A binder for this site on a phage tail assembly protein from Eubacteriales had to cover exposed methionine, isoleucine and aromatic side chains while accommodating the polar and charged groups among them. Burying the first kind is favorable, but burying the second without a partner is costly. All structures and binding outcomes here were computed predictions, not laboratory measurements.

Target sequence: MAEEVMVMKSGTTKNEDGDNILTLSRTYDFEGEKITKLDFSGLENLTAEDMIQANKVVSTSGSVSIIPEQDLYYTLVIASRTTGRPIEFFKALKPKDAIKVKNIVTAFFYGTE

The first reference was a helical minibinder of 66 residues: SELERLRIAASIYYFLARQLKNMRPRRRRKFMRDASFRRELAELREMAEEYERRMGGGGRVAALAN

Structure prediction before any mutation:
Amino acid sequence: MAEEVMVMKSGTTKNEDGDNILTLSRTYDFEGEKITKLDFSGLENLTAEDMIQANKVVSTSGSVSIIPEQDLYYTLVIASRTTGRPIEFFKALKPKDAIKVKNIVTAFFYGTE
Amino acid sequence: SELERLRIAASIYYFLARQLKNMRPRRRRKFMRDASFRRELAELREMAEEYERRMGGGGRVAALAN
Repeated sequence: MAEEVMVMKSGTTKNEDGDNILTLSRTYDFEGEKITKLDFSGLENLTAEDMIQANKVVSTSGSVSIIPEQDLYYTLVIASRTTGRPIEFFKALKPKDAIKVKNIVTAFFYGTE
Repeated sequence: SELERLRIAASIYYFLARQLKNMRPRRRRKFMRDASFRRELAELREMAEEYERRMGGGGRVAALAN
């Protein structure tokens, strides 16, 4: 059995966090913290309140009648609630990283079963 | 204001109903099994229907519920 080899390599393969870890394209310095990774494991625990609050933020920001699962801003709010990081961090992401976040949230709702 | 609260609730309901309609069936069933979620959804639907009554519009809630 290759368990020993997998254990030595599985610090990265046993990424119980890694299945839901996004590595950002750069290091962000936010409020004195250096951030390179986001943990999206909380998506599986997304609640009705999280979805309603995210919609409320978008609905009160002047955005209207946009398909919510495709709205970048909505996906950043979901990410904020899921990761526990402030929305301001997500609003400051470079486009490449913001799109990565959008793709993760969108896949959660509409991905392969 | 009450009308503004109803408008926001309707917006949330339209969004949420469409999202559920387009969601993968297994994920939709996960949310719909949650009684708290069903209660919140029903409350939002009721508020959206009231908003439509007050604004003279209609049919959007019914179309999304199908």

## Variant 1: Q19N

Gln19, in the binder's first helix, hydrogen-bonded to target Tyr74. With Q19N, the design was predicted to bind worse and had no reliable pose. Asparagine keeps the amide but is one carbon shorter, so reach probably mattered.

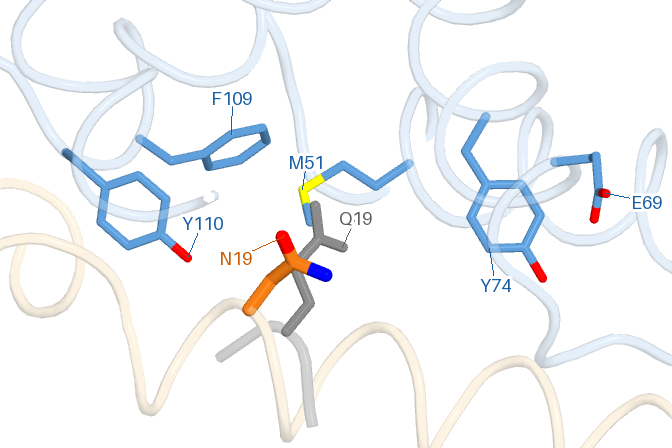
Q19N, with the old side chain gray, the new one orange, and target residues including Met51 and Tyr74 blue. Here and below, any dashes link polar atoms that lie close in one sampled model; the text goes by what most predictions agree on, which may be fewer bonds.

## Variant 2: I8K+F31S

Binder Ile8 rested on target Thr60, while Phe31, in the binder's second helix, covered target Leu46, Met51 and Phe108. The modelled interface deteriorated with I8K+F31S, leaving the placement uncertain. Both swaps made hydrophobic contact residues polar, and either could have been responsible.

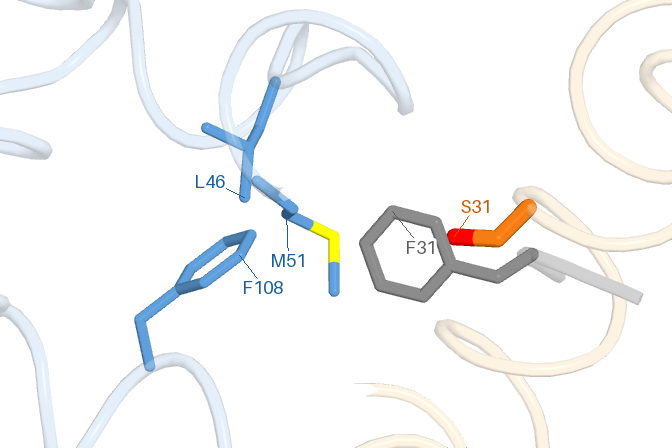
F31S beside target Leu46, Met51 and Phe108.

## Variant 3: M23F

M23F replaced a binder loop methionine that lay against target Phe109. Predicted binding was worse, and no dependable pose emerged. A rigid ring may have fitted poorly where a flexible chain could adapt.

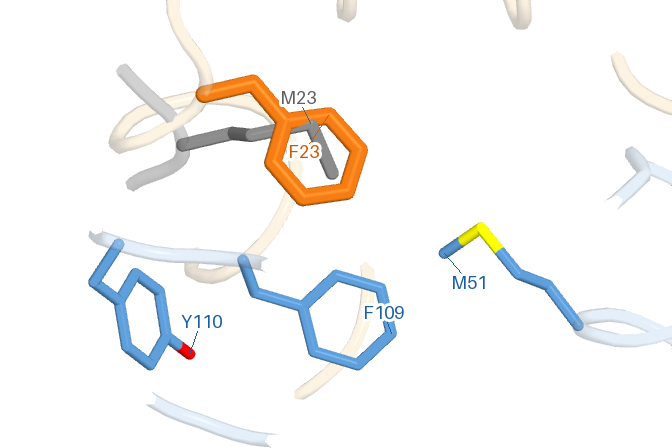
M23F with target Met51, Phe109 and Tyr110.

## Variant 4: F15Y+Q19E

Binder Phe15 touched target Asn55, Pro68 and Tyr74, the last also being the partner of binder Gln19. F15Y+Q19E was predicted to bind worse. Its contacts could not be assigned, but a partly buried glutamate charge or the added hydroxyl may have been costly.

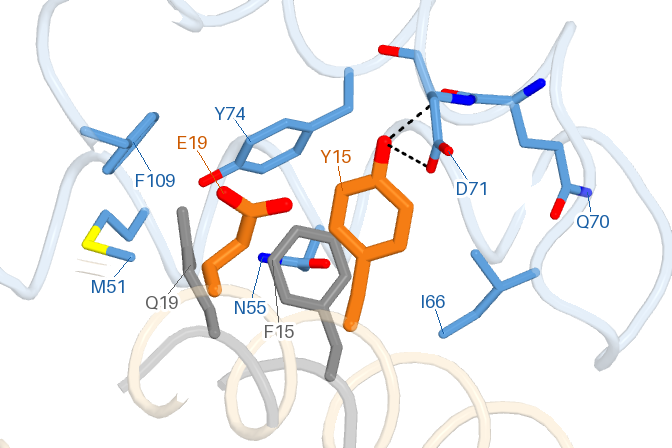
F15Y+Q19E near target Asn55, Asp71 and Tyr74.

## Variant 5: I12W+F15L

Binder Ile12 lay across target Asn55 and Lys56, one turn from binder Phe15 on target Asn55, Pro68 and Tyr74. Under I12W+F15L, the modelled interface deteriorated and the pose became unreliable. Tryptophan may have been too bulky, although the leucine's effect could not be separated.

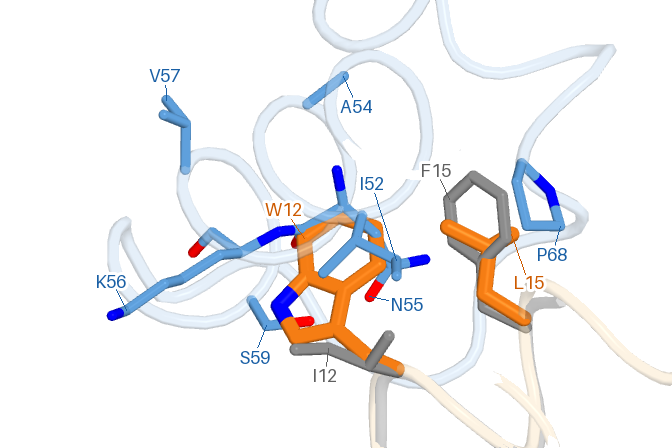
I12W+F15L laid onto the reference pose, near target Asn55, Lys56 and Pro68.

## Variant 6: I12W+E40S

I12W again altered the contact with target Asn55 and Lys56, while E40S shortened a third-helix residue touching target Ile52. This pair was predicted to bind worse, with no settled placement. The shared swap cast suspicion on tryptophan, though it was never tested alone.

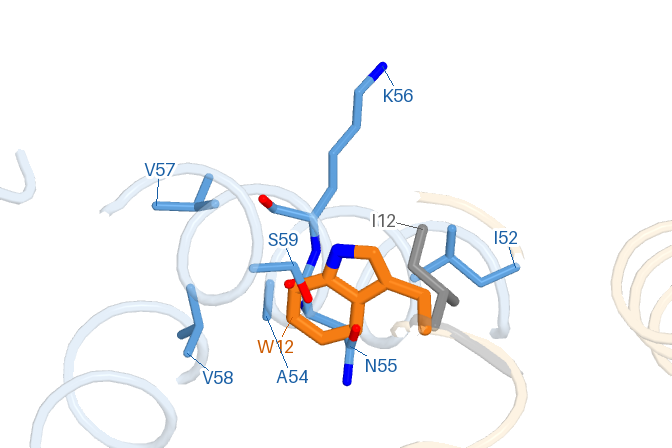
I12W overlaid on the reference pose, beside target Ile52, Asn55 and Lys56.

## Variant 7: R27L

Arg27, in the binder's second helix, leaned on target Phe108 and Phe109 and hydrogen-bonded to the Phe108 backbone. The modelled interface improved with R27L, which became the reference. Leucine gave up the hydrogen bond but kept both contacts, suggesting that this aromatic patch preferred a compact hydrocarbon to a charged neighbor.

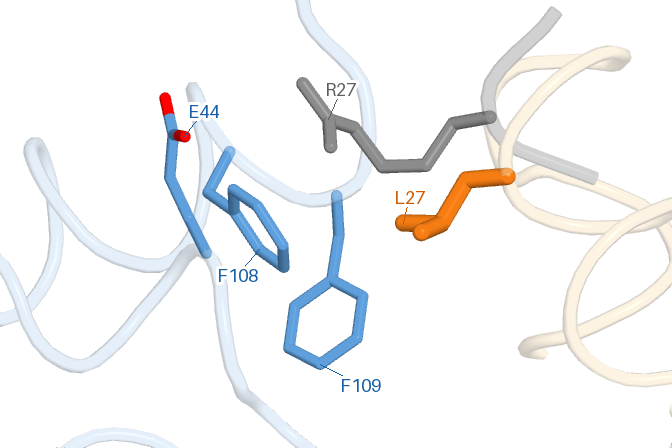
R27L with target Glu44, Phe108 and Phe109.

## Variant 8: F15S

In the new reference, binder Phe15 sat against target Asn55 and Tyr74. F15S was predicted to bind better and was carried forward. Serine only grazed Asn55, but binder Leu16 gained contact with target Met51, and binder Gln19 moved its hydrogen bond from Tyr74 to Asn55. Removing the ring may have let the helix settle more favorably.

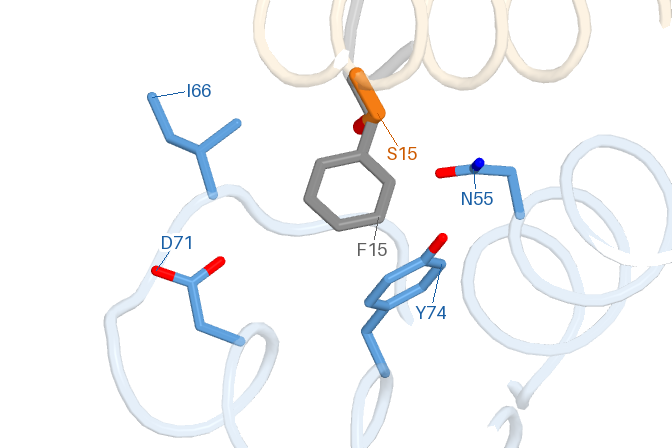
F15S among target Asn55, Ile66, Asp71 and Tyr74.

## Variant 9: Q19H

Binder Gln19 now touched target Met51 and Tyr74 and hydrogen-bonded to Asn55. With Q19H, the modelled interface deteriorated sharply. Histidine stayed against Tyr74 but bonded to target Tyr110 instead. Binder Ser15 and the Leu16 backbone picked up Asn55, while binder Ile8 left target Thr60. The new hydrogen bonds apparently could not compensate for the disturbed fit.

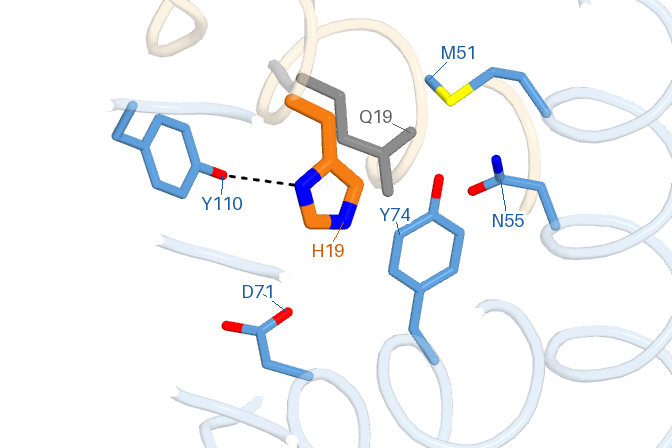
Q19H near target Asn55, Tyr74 and Tyr110.

## Variant 10: R24V+F31Q

Binder loop residue Arg24 hydrogen-bonded to the target backbone at Phe108 and Phe109 and touched Tyr110 and Gly111. Binder Phe31 covered target Leu46, Thr47, Ala48 and Met51. R24V+F31Q was predicted to bind far worse and gave no trustworthy pose. Two likely anchors changed together, so neither could be blamed alone.

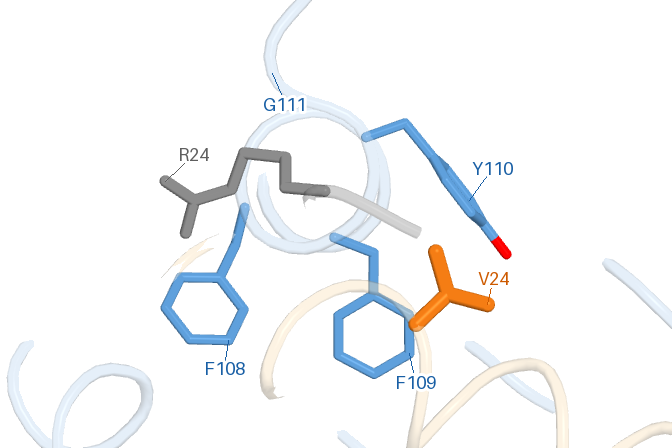
R24V placed on the reference pose, alongside target Phe108 through Gly111.

## Variant 11: S15R+D34E

Binder Ser15 brushed target Asn55, and binder loop residue Asp34 touched target Ala48. The modelled interface improved greatly with S15R+D34E, making this the reference. Arg15 hydrogen-bonded to Asn55 and lay against target Val58, whereas Glu34 had no lasting contact. Binder Met23 gained target Met51, and binder Lys30 lost a bond to the target's Leu46 backbone. Arginine's long stem and polar tip plausibly suited this mixed surface, but neither swap was isolated.

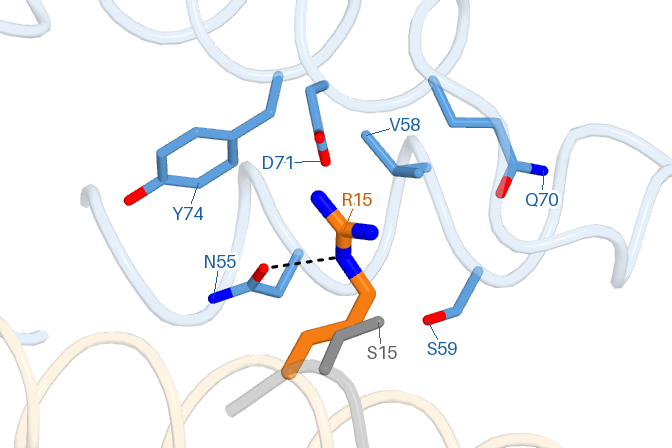
S15R with target Asn55, Val58 and Asp71.

## Variant 12: E40I+E46A

Binder Glu40 touched target Ile52 near the similarly charged Glu49, while binder Glu46 had no steady target partner. E40I+E46A left predicted binding about the same and was not kept. Ile40 retained the Ile52 contact, so the charge repulsion it removed was probably minor.

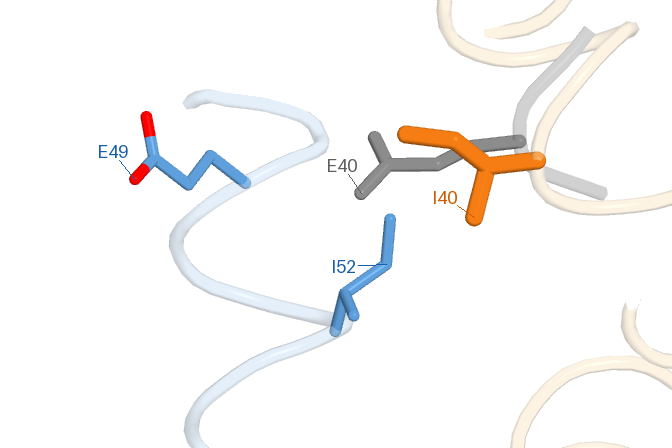
E40I beside target Glu49 and Ile52.

## Variant 13: I12Q

I12Q put an amide where binder Ile12 met target Asn55 and Lys56. The variant was predicted to bind worse. Gln12 kept only Lys56, although binder Arg15 gained a salt bridge to target Asp71. Together with the tryptophan variants, this suggested a preference for a modestly sized hydrophobic residue.

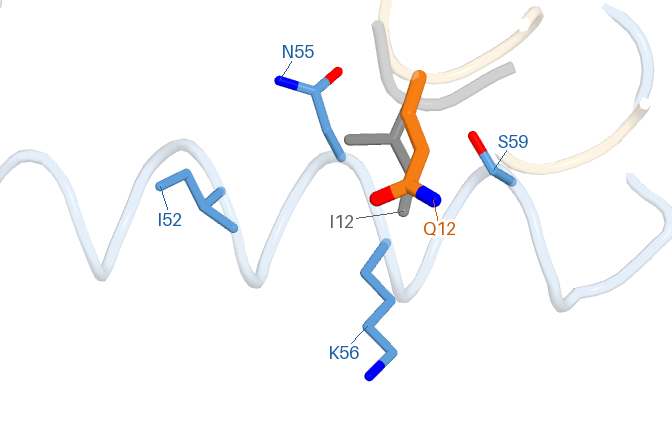
I12Q near target Asn55, Lys56 and Ser59.

## Variant 14: Q19F

Binder Gln19 still bonded to target Asn55 and touched Tyr74. After Q19F, the modelled interface deteriorated markedly. The ring reached target Met51, Tyr74, Phe109 and Tyr110, but binder Met23 lost Met51 and Tyr110. Phenylalanine could not replace the amide's hydrogen bond and probably crowded its neighbor.

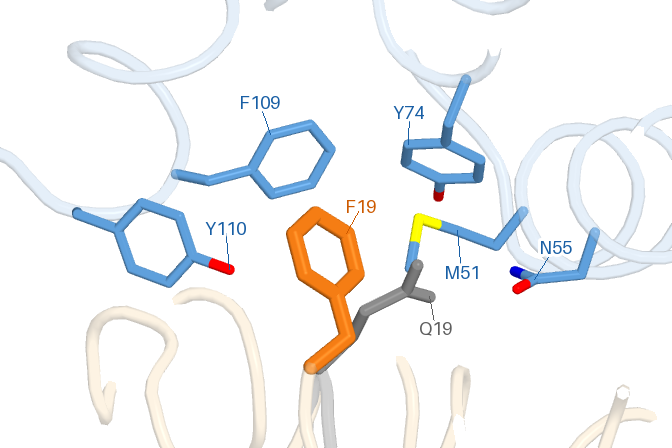
Q19F among target Met51, Tyr74, Phe109 and Tyr110.

## Variant 15: R26G

Arg26, in the binder's second helix, made no persistent target contact. Predicted binding was essentially unchanged by R26G, and the reference stood. Glycine likewise had no partner, and a salt bridge between binder Arg15 and target Asp71 brought no evident net benefit.

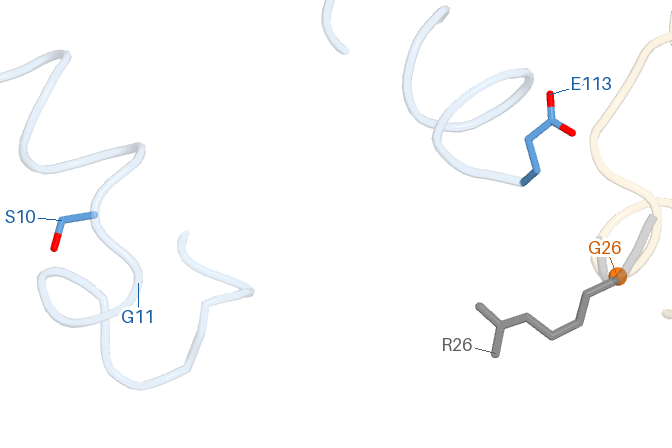
R26G with target Ser10, Gly11 and Glu113.

## Variant 16: L16V+Q19Y

Binder Leu16 rested on target Met51, and binder Gln19 engaged target Asn55 and Tyr74. L16V+Q19Y was predicted to bind much worse and could not be placed reliably. Another ring at position 19 was the likely cause, though the shorter valine may have contributed.

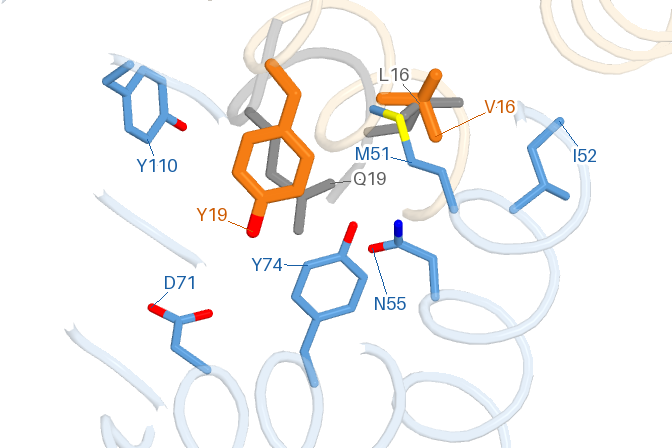
L16V+Q19Y near target Met51, Asn55 and Tyr74.

## Variant 17: M23G

Binder Met23 spanned target Met51, Phe109 and Tyr110. The modelled interface deteriorated when M23G removed that side chain. Glycine only skimmed the two aromatic residues, and binder Leu20 took up Met51. Binder Arg15 traded target Val58 for a salt bridge to Asp71. Lost hydrophobic filling and a looser loop were both plausible causes.

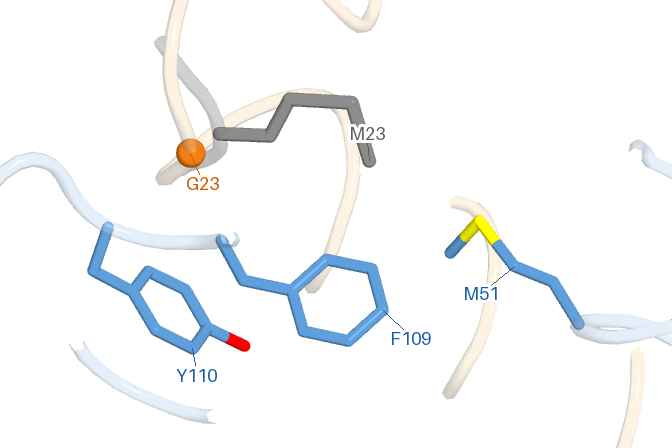
M23G beside target Met51, Phe109 and Tyr110.

## What the target asked of a binder

The best design was variant 11, carrying F15R+R27L+D34E, and it was predicted to bind far better than the start, with a confidently modelled interface.

Its sequence: SELERLRIAASIYYRLARQLKNMRPRLRRKFMREASFRRELAELREMAEEYERRMGGGGRVAALAN

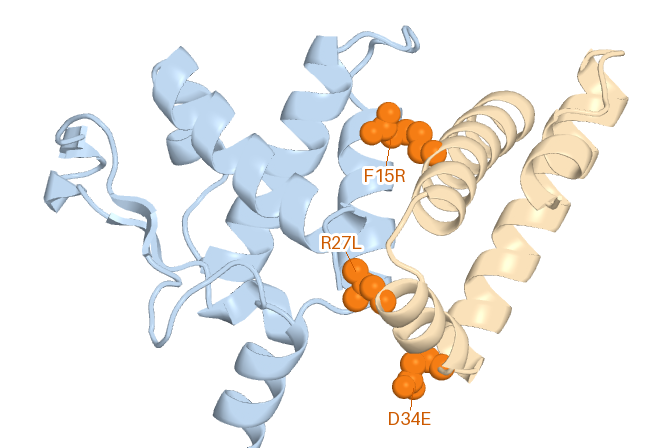
The final complex, with the target pale blue, the binder pale orange, and side chains differing from the start as orange spheres.

Along the binder's first helix, the predictions favored a compact hydrophobic Ile12 against target Asn55 and Lys56, with Arg15 and Gln19 offering polar tips to Asn55. Serine outperformed phenylalanine at position 15, and arginine's further gain came together with D34E. Every variant that replaced Gln19 fared worse, especially those with rings.

Over target Met51, Phe108, Phe109 and Tyr110, the predictions favored nonpolar cover from a flexible Met23 and an aliphatic Leu27 on the binder. Binder Phe31 and the backbone-binding Arg24 also appeared worth keeping, though that evidence came from paired swaps. Binder positions 26, 40 and 46 tolerated the changes tried. The predictions argued against a shortened or aromatic residue at 19, phenylalanine or glycine at 23, and a polar or probably a very bulky side chain at 12.